# Side-chain changes in an antibody Fv modelled against lactoylglutathione lyase

The target is a bacterial lactoylglutathione lyase.

Target sequence: MKFGYTIIYVPDVQKAISFYESAFGLKLRFLHDSNQYGELETGATALAFASEDMHTINGIEATLNRPSNKAAGIEIALVTEDVVTAHAHAVASGATEITKPDQKPWGQTVSYVRDLNGVLVEICSPIE

Starting Fv, with each chain numbered sequentially: VH: DVQLQESGPSLVKPSQTLSLTCSVTGDSLTSDHWSWIRKFPGNRLEYMGYVIRFGLKAYNPSLKSRISITRDTSKNQYYLDLNSVTTEDTATYYCANFDLEYWGQGTLVTVSA VL: DIVLTQSPATLSVTPGNSVSLSCRASQSVGDFLHWYQQKSHESPRLLIKYADELESGIPSRFSGSGSGTDFTLSINSVETEDFGMYFCQQSLQDNQTFGGGTKLEIK

The predicted pose of the binder on its target:
């Protein structure tokens, strides 16, 4: 078994992908023409987005991600060498700032934002 | 390592359905998306379509009325059905993953009376 | 449909010389353009993805360039093992398409 995908259910897949491209500099892998599913090029484990309608089709119920709600108990951690610049760019691109970049006792710089749908995103430096 | 292998008949009569199986080993079907491609005599490649891990499909518009791509995750296999074939469907058929990084060895299918 | 036009159709070269193969798209594909090699009796082999990213295990004499509508595959110092067919392919649309190919042959 391997960790193949993380799937975030969203109201609008194209909009979510466009947000992650602009706010975090991630690259599109593909977006299905139905707008029900798409993936970003994120290495060995894909960051993917599916339409919330896919819950109904697959017989699954889950709490939806919304900016007005408390963030779900999951985060997406994005690693970069320049956290200060990446964080500022994400906020300028429409991410909601939760914490500013802060250097942790273990040497990592860490910050948090919420994406367009309220998903918690950590922007951090490599662990060293 | 991911390996793909096509299987099915090498000869199909006009107006029949061409049916091929791709067997995938070294990875689960649900870990990727899967494609069918064919190569005509004269070295022309045609992308036929794909199925993604949720069962959503996309088909080449020129084939859309005749093609079906399905899968059986319990057998780790996916399938090509091409209806109402003619001699113009004579080609080498390949299965491949979505990024066309891993390809089967190909199987020649001849459509002939 | 996005039409990919490859030129030349055939390219004769002496081993050791360098060559460039062209692929032109009928409309912009961004960098969603990939290059494949196919030798006789073999399956296609991915060489370059996303216009300029060398696939793992492919010799560094291969390189890709371009974006939008005009793309080039370059082979520095062609080796005898490089002879065969070369195809470009776009993955921007679900209706993915291939170019007509360029045959690289010994002069």
């Amino acid at each position: 078994m391997k960790f193949g995908y993380t799937i975030i259910y969203v109201p609008d897949v194209q909009k979510a992908i466009s947000f992650y491209e602009s706010a975090f500099g991630l690259k599109l892998r593909f977006l299905h023409d139905s707008n029900q599913y798409g993936e970003l090029e994120t290495g060995a484990t894909a960051l993917a987005f599916a339409s919330e309608d896919m819950h109904t089709i697959n017989g699954i119920e889950a709490t939806l991600n919304r900016p007005s709600n408390k963030a779900a108990g999951i985060e997406i951690a994005l690693v970069t060498e320049d956290v200060v610049t990446a964080h500022a760019h994400a906020v300028a691109s429409g991410a909601t700032e939760i914490t500013k970049p802060d250097q942790k006792p273990w040497g990592q710089t860490v910050s948090y934002v919420r994406d367009l749908n309220g998903v918690l995103v950590e922007i951090c430096s490599p662990i060293e | 390592d991911v390996q793909l292998q096509e299987s099915g008949p090498s000869l199909v009569k006009p107006s029949q359905t061409l049916s091929l199986t791709c067997s995938v080993t070294g990875d689960s079907l649900t870990s990727d998306h899967w494609s069918w491609i064919r190569k005509f005599p004269g070295n022309r490649l045609e992308y036929m379509g794909y199925v993604i891990r949720f069962g959503l499909k996309a088909y080449n518009p020129s084939l859309k009325s005749r093609i079906s791509i399905t899968r059986d995750t319990s057998k780790n296999q996916y399938y090509l059905d091409l209806n109402s074939v003619t001699t113009e469907d004579t080609a080498t058929y390949y299965c491949a993953n979505f990024d066309l990084e891993y390809w089967g060895q190909g199987t020649l299918v001849t459509v002939s009376a | 449909d996005i039409v990919l036009t490859q030129s030349p159709a055939t390219l004769s070269v002496t081993p050791g010389n360098s060559v460039s193969l062209s692929c032109r798209a009928s409309q912009s594909v961004g960098d969603f353009l990939h290059w494949y090699q196919q030798k006789s009796h073999e399956s296609p082999r991915l060489l370059i993805k996303y216009a300029d990213e060398l696939e793992s295990g492919i010799p560094s004499r291969f390189s890709g360039s371009g974006s939008g509508t005009d793309f080039t595959l370059s082979i520095n110092s062609v080796e005898t093992e490089d002879f065969g067919m070369y195809f470009c392919q776009q993955s921007l649309q679900d209706n993915q398409t291939f170019g007509g190919g360029t045959k690289l042959e010994i002069k």

All structures and effects described here are computed predictions, and none has been confirmed by experiment.

## CDR-L1, CDR-L3 and CDR-H2

With light-chain Gly30→Arg, predicted affinity rises over the starting design. Glycine at this CDR-L1 position makes no stable contact, whereas arginine forms a salt bridge with Glu21 on a target helix. The long, positively charged side chain probably helps by reaching an acidic group that glycine cannot engage. This variant becomes the parent.

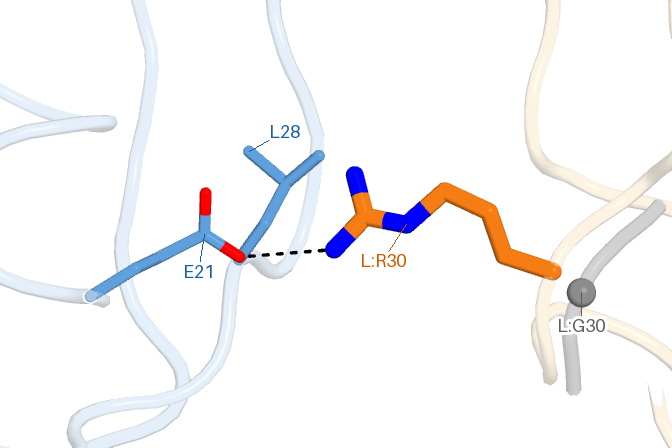
Light-chain Gly30→Arg near target Glu21 and Leu28, with the old side chain in gray, the new one in orange and target residues in blue. Dashes in these pictures mark polar contacts in a single prediction; the discussion ignores those that don't recur across predictions.

Heavy-chain Ala58→Pro with light-chain Arg30→Ser and Asp94→Glu comes out behind in the prediction. Pro58 packs against target His32, which alanine only grazes, and Glu94 adds a hydrogen bond to it while still placing a negative charge beside target Asp33. However, Ser30 gives up the Glu21 salt bridge, and heavy-chain Tyr50, Arg53 and Lys57 all lose contacts. These losses appear to outweigh the gains, and the parent stays.

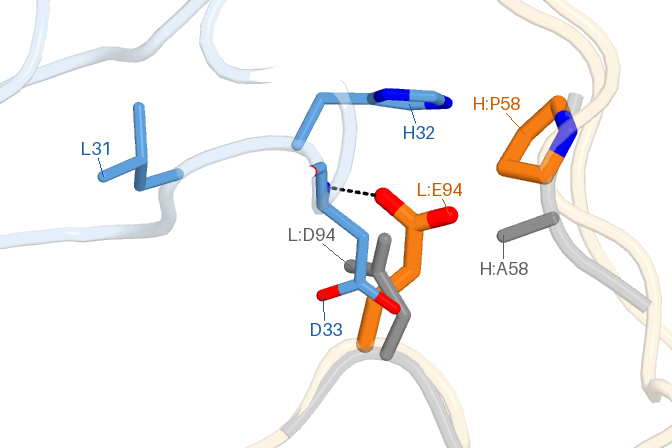
Light-chain Asp94→Glu and heavy-chain Ala58→Pro beside target Leu31, His32 and Asp33.

Predicted affinity is essentially unchanged by heavy-chain Thr30→Ser and Ile52→Val with light-chain Phe32→Asn. Ser30, like threonine, only brushes target Tyr5, and the shorter Val52 keeps target Phe30 but loses Tyr37. Asn32 replaces packing on target Leu28 with a hydrogen bond to its backbone. Nearby, light-chain Asp31 and Tyr50 lose polar contacts, while heavy-chain Phe98 gains packing on target Arg29. The exchanges may cancel, and none is kept.

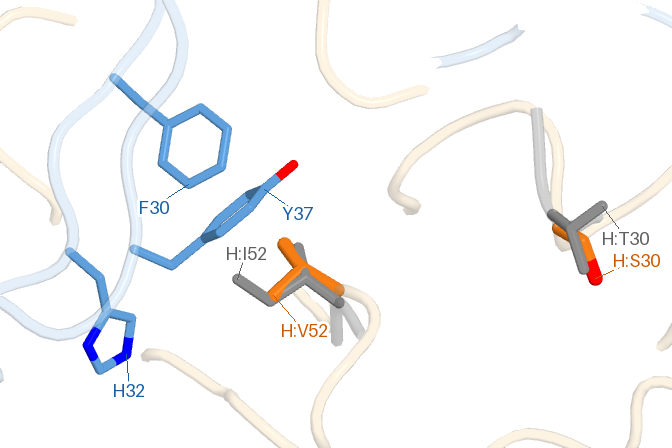
Heavy-chain Ile52→Val and Thr30→Ser, shown with target Phe30, His32 and Tyr37.

The combination of heavy-chain Tyr50→Phe and Arg53→Lys with light-chain Asp94→Asn is expected to enhance affinity. In CDR-H2, Phe50 preserves the packing on target His32, and Lys53 lies against target Ile7 and Tyr37, where arginine lay against Tyr5 and Ile7. In CDR-L3, Asn94 removes the negative charge beside target Asp33, keeps the hydrogen bond to its backbone and adds another to that of Leu31. Relieving repulsion with a similarly sized amide is a plausible explanation, although no change is isolated. All three enter the new parent.

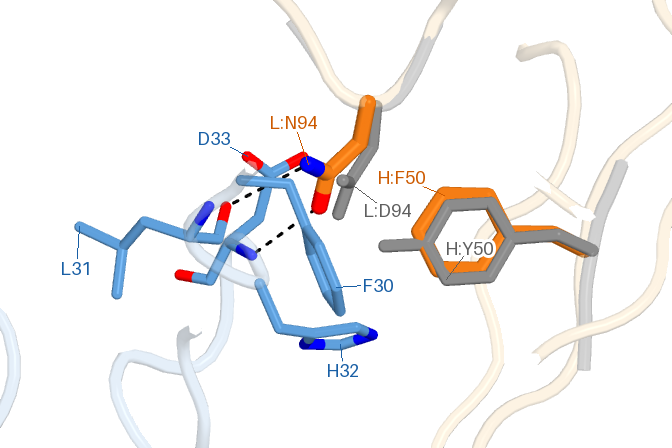
Light-chain Asp94→Asn and heavy-chain Tyr50→Phe near target Phe30, Leu31, His32 and Asp33.

## The heavy-chain loops on the target's strands

Predicted affinity falls sharply with heavy-chain Phe54→Thr, Phe98→Gln and Asp99→Trp. The Phe54 ring spans target Tyr37, Ala50, Met54 and Asn58, but threonine reaches only Tyr37. In CDR-H3, Gln98 still touches target Phe30, while Trp99 packs on Arg29 and Phe30 in place of aspartate's salt bridge to Arg29. Heavy-chain Asp32 loses its bridge to that arginine too. Reduced nonpolar burial and lost charge pairing probably both contribute, and the variant is discarded.

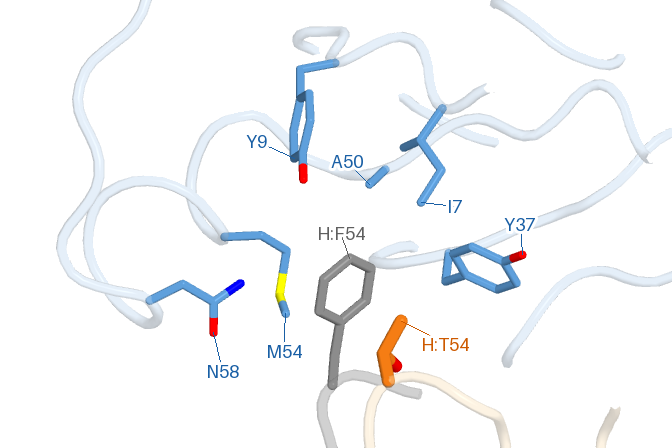
Heavy-chain Phe54→Thr among target Ile7, Tyr9, Tyr37, Ala50, Met54 and Asn58.

Heavy-chain His33→Trp and Lys57→His with light-chain Asn94→His are computed to be strongly unfavorable. In CDR-H1, Trp33 retains the hydrogen bond to target Glu39 but trades packing on Tyr5 and Phe30 for Tyr37, suggesting that the larger ring sits differently. His57 preserves the backbone hydrogen bond to target His32. His94 bonds to target Asp33 but gives up asparagine's backbone bonds, and both it and heavy-chain Phe50 lose their packing on target His32. The parent is retained.

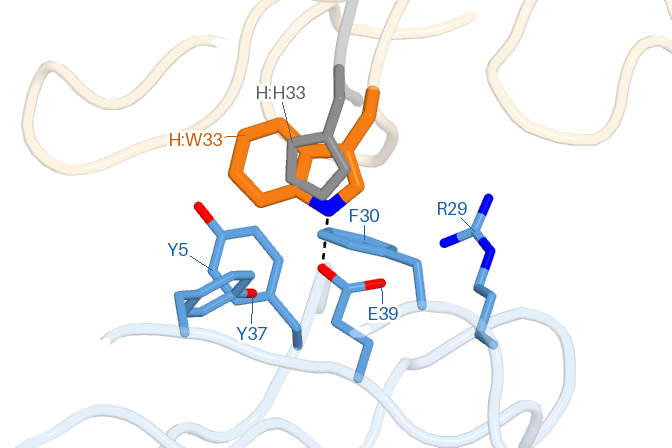
Heavy-chain His33→Trp with target Tyr5, Arg29, Phe30, Tyr37 and Glu39.

On its own, heavy-chain Ile52→Val is computed to be neutral. Valine here packs on target Phe30 and Tyr37 just as isoleucine does, although heavy-chain Thr30 and Lys53 lose contacts with target Tyr5 and Tyr37, respectively. Either branched aliphatic residue seems adequate against these rings, and the parent keeps isoleucine.

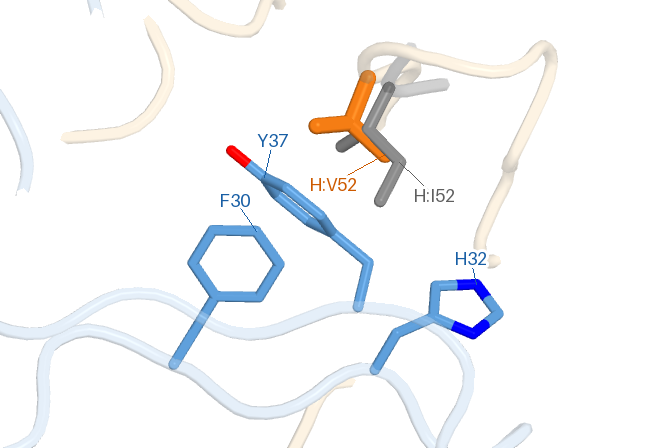
Heavy-chain Ile52→Val beside target Phe30, His32 and Tyr37.

## The target's loops and charged side chains

Light-chain Arg30→Ser alone is expected to reduce affinity. Serine is short and uncharged, so the salt bridge to target Glu21 disappears, and light-chain Asn94 also slips off target His32. This mirrors the effect of introducing arginine and supports the inference that the charge pair matters. Arg30 remains.

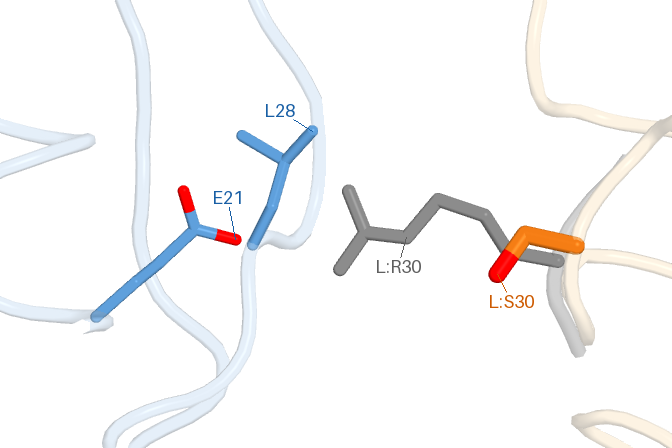
Light-chain Arg30→Ser near target Glu21 and Leu28.

A variant carrying heavy-chain Phe98→Leu with light-chain Arg30→Leu and Asn94→Gln comes out far behind in the prediction. Leu98 still packs on target Phe30, though without an aromatic ring, and Leu30 cannot pair with target Glu21. Gln94 hydrogen-bonds to target Asp33 but loses Leu31 and His32, and heavy-chain Phe50 again leaves His32. Glutamine is as neutral as asparagine, so length may matter at position 94 as well as charge. None of these changes is carried forward.

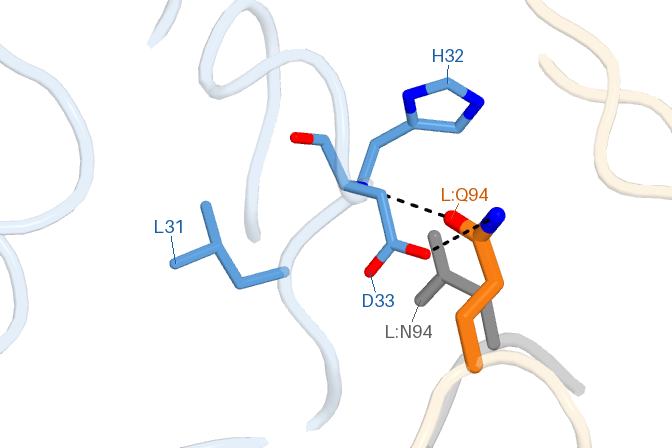
Light-chain Asn94→Gln against target Leu31, His32 and Asp33.

Heavy-chain Ile52→Val, Leu56→Gln and Lys57→Arg together are expected to reduce affinity greatly. The complex is not placed reliably, so the new contacts cannot be read. In the parent, Leu56 packs on target His32 and Lys57 makes a backbone hydrogen bond to it. Since Val52 alone is neutral, suspicion falls on the polar Gln56, on Arg57 or on the combination. The parent stands.

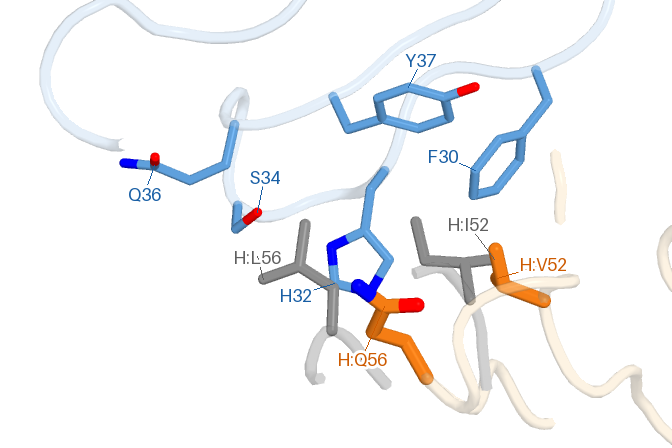
Heavy-chain Ile52→Val and Leu56→Gln with target Phe30, His32, Ser34, Gln36 and Tyr37.

With heavy-chain Phe54→Gly and Leu56→Ile and light-chain Phe32→Tyr, predicted affinity falls steeply. Ile56 maintains packing on target His32, and Tyr32 adds hydrogen bonds to target Glu21 and the Leu28 backbone. Gly54, however, abandons the whole surface that phenylalanine covers, and heavy-chain Phe50 and Lys53 also lose packing. As with Thr54, the missing ring is a likely cause, which new polar contacts elsewhere do not offset. The variant is set aside.

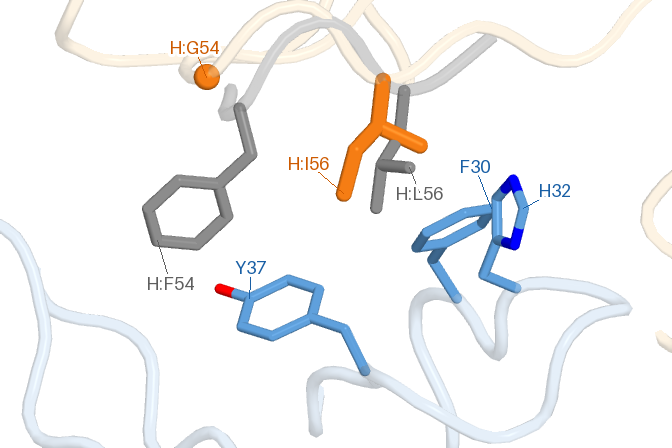
Heavy-chain Phe54→Gly and Leu56→Ile near target Phe30, His32 and Tyr37, with the old binder laid onto the new pose.

Heavy-chain Phe98→Asp and Asp99→Leu with light-chain Phe32→Val are computed to be highly unfavorable. No dependable binding geometry emerges, so only the parent's contacts offer guidance. The changes put a charge where a ring meets target Phe30, remove an acidic partner of target Arg29 and shrink the side chain lying on target Leu28. Any of these could contribute, and the parent is unchanged.

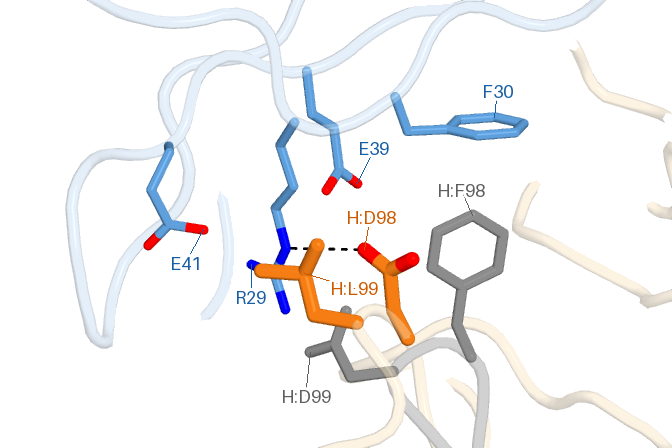
Heavy-chain Phe98→Asp and Asp99→Leu with target Arg29, Phe30, Glu39 and Glu41.

Light-chain Asp31→Glu comes out behind in the prediction. Aspartate forms a salt bridge with Lys27 on a target loop, whereas glutamate finds no lasting partner. The charge is the same, so the extra methylene presumably displaces the carboxylate or leaves it too mobile. Asp31 stays.

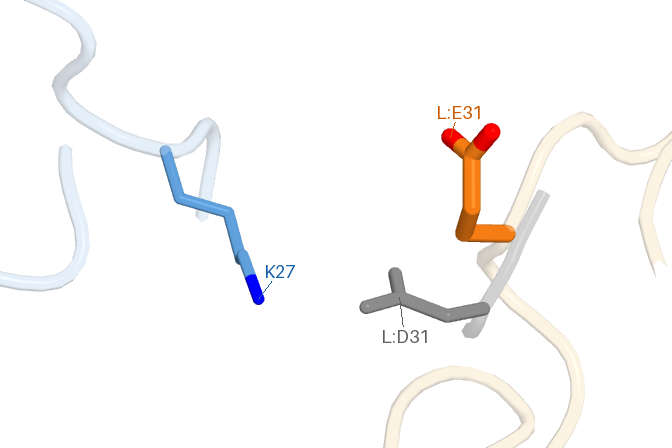
Light-chain Asp31→Glu beside target Lys27.

## CDR-H2 and the periphery of the site

Predicted affinity rises with heavy-chain Ile52→Val and Gly55→Asp and light-chain Gln96→His. Val52 keeps target Phe30 and releases Tyr37, which heavy-chain Leu56 now packs against, while heavy-chain Lys53 gains target Tyr5. Positions 55 and 96 make no stable target contact before or after, and Val52 alone is neutral, so direct contacts do not explain the gain. A subtle reshaping of the loops is possible. This variant becomes the parent.

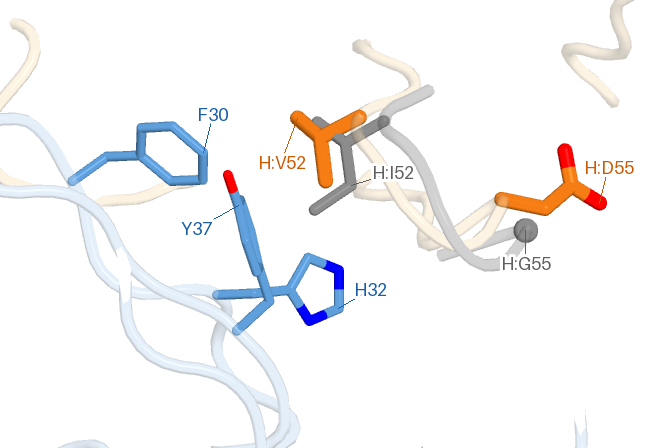
Heavy-chain Ile52→Val and Gly55→Asp near target Phe30, His32 and Tyr37.

Heavy-chain Thr30→Ser with light-chain Phe32→His and Gln93→Thr comes out level in the prediction. Ser30 loses the backbone hydrogen bond that threonine makes to target Tyr5 in this parent. His32 of the light chain exchanges packing on target Leu28 for a bond to its backbone, and light-chain Glu53 gains a salt bridge with target Lys27. Position 93 stays out of contact. The trades appear to balance, and none is adopted.

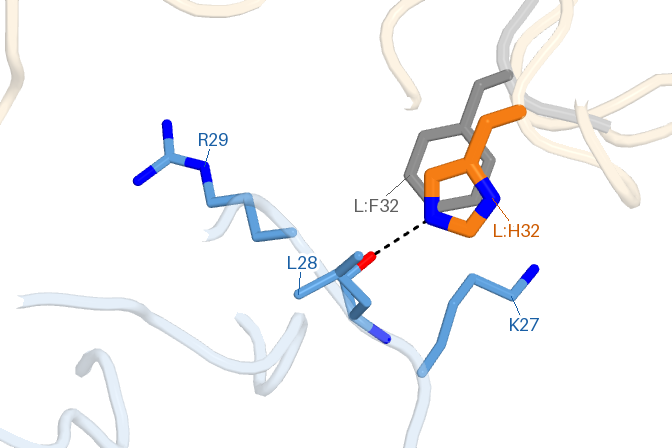
Light-chain Phe32→His against target Lys27, Leu28 and Arg29.

Heavy-chain Leu29→Val and Thr30→Ser with light-chain Phe32→His leave predicted affinity about the same. Neither residue at position 29 engages the target, and Ser30 merely grazes target Tyr5. Here the new histidine both packs on target Leu28 and bonds to its backbone, and the bridge from light-chain Glu53 to target Lys27 recurs. Added contacts thus need not bring a net gain, and the parent is kept.

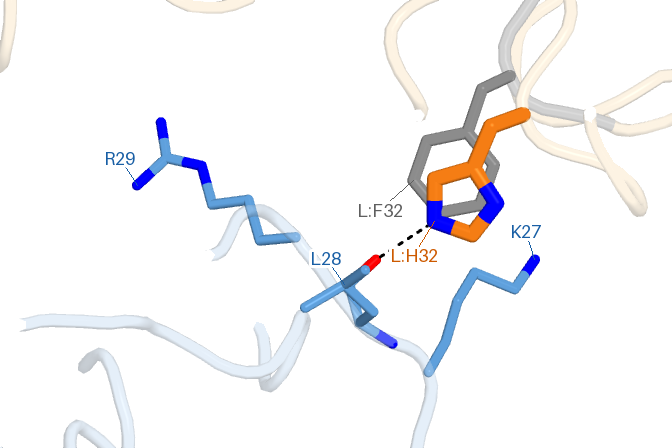
Light-chain Phe32→His in the Val29-containing variant, with target Lys27, Leu28 and Arg29.

Heavy-chain Ser31→Gly with light-chain Tyr50→Arg and Asn94→Lys comes out well behind in the prediction. Position 31 remains marginal to target Tyr5. In CDR-L2, tyrosine packs on target Lys27 and Glu41 and hydrogen-bonds to Glu41, whereas arginine only bonds to the Leu28 backbone. Lys94 gains a salt bridge with target Asp33 but loses asparagine's backbone bonds, and packing on target His32 is lost from both this position and heavy-chain Phe50. Opposite charge seems a poor substitute for close fit, and the parent stands.

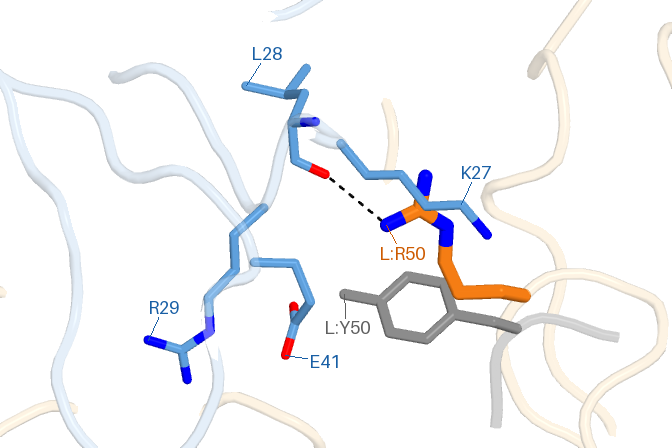
Light-chain Tyr50→Arg among target Lys27, Leu28, Arg29 and Glu41.

## The interface as a whole

The best design carries heavy-chain Tyr50→Phe, Ile52→Val, Arg53→Lys and Gly55→Asp with light-chain Gly30→Arg, Asp94→Asn and Gln96→His. It comes out far ahead of the starting Fv in the prediction, with a confidently modelled interface.

Its sequence: VH: DVQLQESGPSLVKPSQTLSLTCSVTGDSLTSDHWSWIRKFPGNRLEYMGFVVKFDLKAYNPSLKSRISITRDTSKNQYYLDLNSVTTEDTATYYCANFDLEYWGQGTLVTVSA VL: DIVLTQSPATLSVTPGNSVSLSCRASQSVRDFLHWYQQKSHESPRLLIKYADELESGIPSRFSGSGSGTDFTLSINSVETEDFGMYFCQQSLQNNHTFGGGTKLEIK

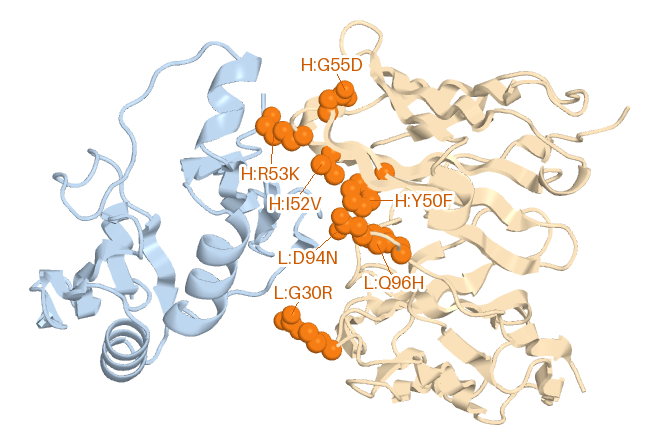
The whole final complex, with the target in pale blue, the binder in pale orange and side chains that differ from the start as orange spheres.

The predictions favor aromatic and aliphatic cover for the target's strands. Heavy-chain Phe54 lies on target Ile7, Tyr9, Tyr37, Ala50 and the helical Met54, while heavy-chain His33, Phe98 and either valine or isoleucine at position 52 meet target Phe30. His33 also hydrogen-bonds to target Glu39, and heavy-chain Lys53 packs alongside Phe54. Every variant replacing His33, Phe54, Phe98 or Asp99 in the heavy chain is computed to be much worse, although each includes other changes.

At the target's His32–Asp33 loop, the predictions favor heavy-chain Phe50 and Leu56 against the histidine and a short, neutral asparagine at light-chain position 94 bonding to the backbone. Every variant with a larger residue at 94 disturbs the packing of heavy-chain position 50.

Around this core, they favor opposite charges of suitable length. Light-chain Arg30 for target Glu21 and Asp31 for Lys27 are each supported by single changes, and heavy-chain Asp32 and Asp99 pair with target Arg29. Light-chain Tyr50 suits target Lys27 and Glu41, while light-chain position 32 and heavy-chain position 30 appear more tolerant. On this computed evidence, a designer should avoid shrinking the heavy-chain aromatic residues, stripping the partners of target Glu21 or Arg29, and lengthening light-chain residues 31 or 94.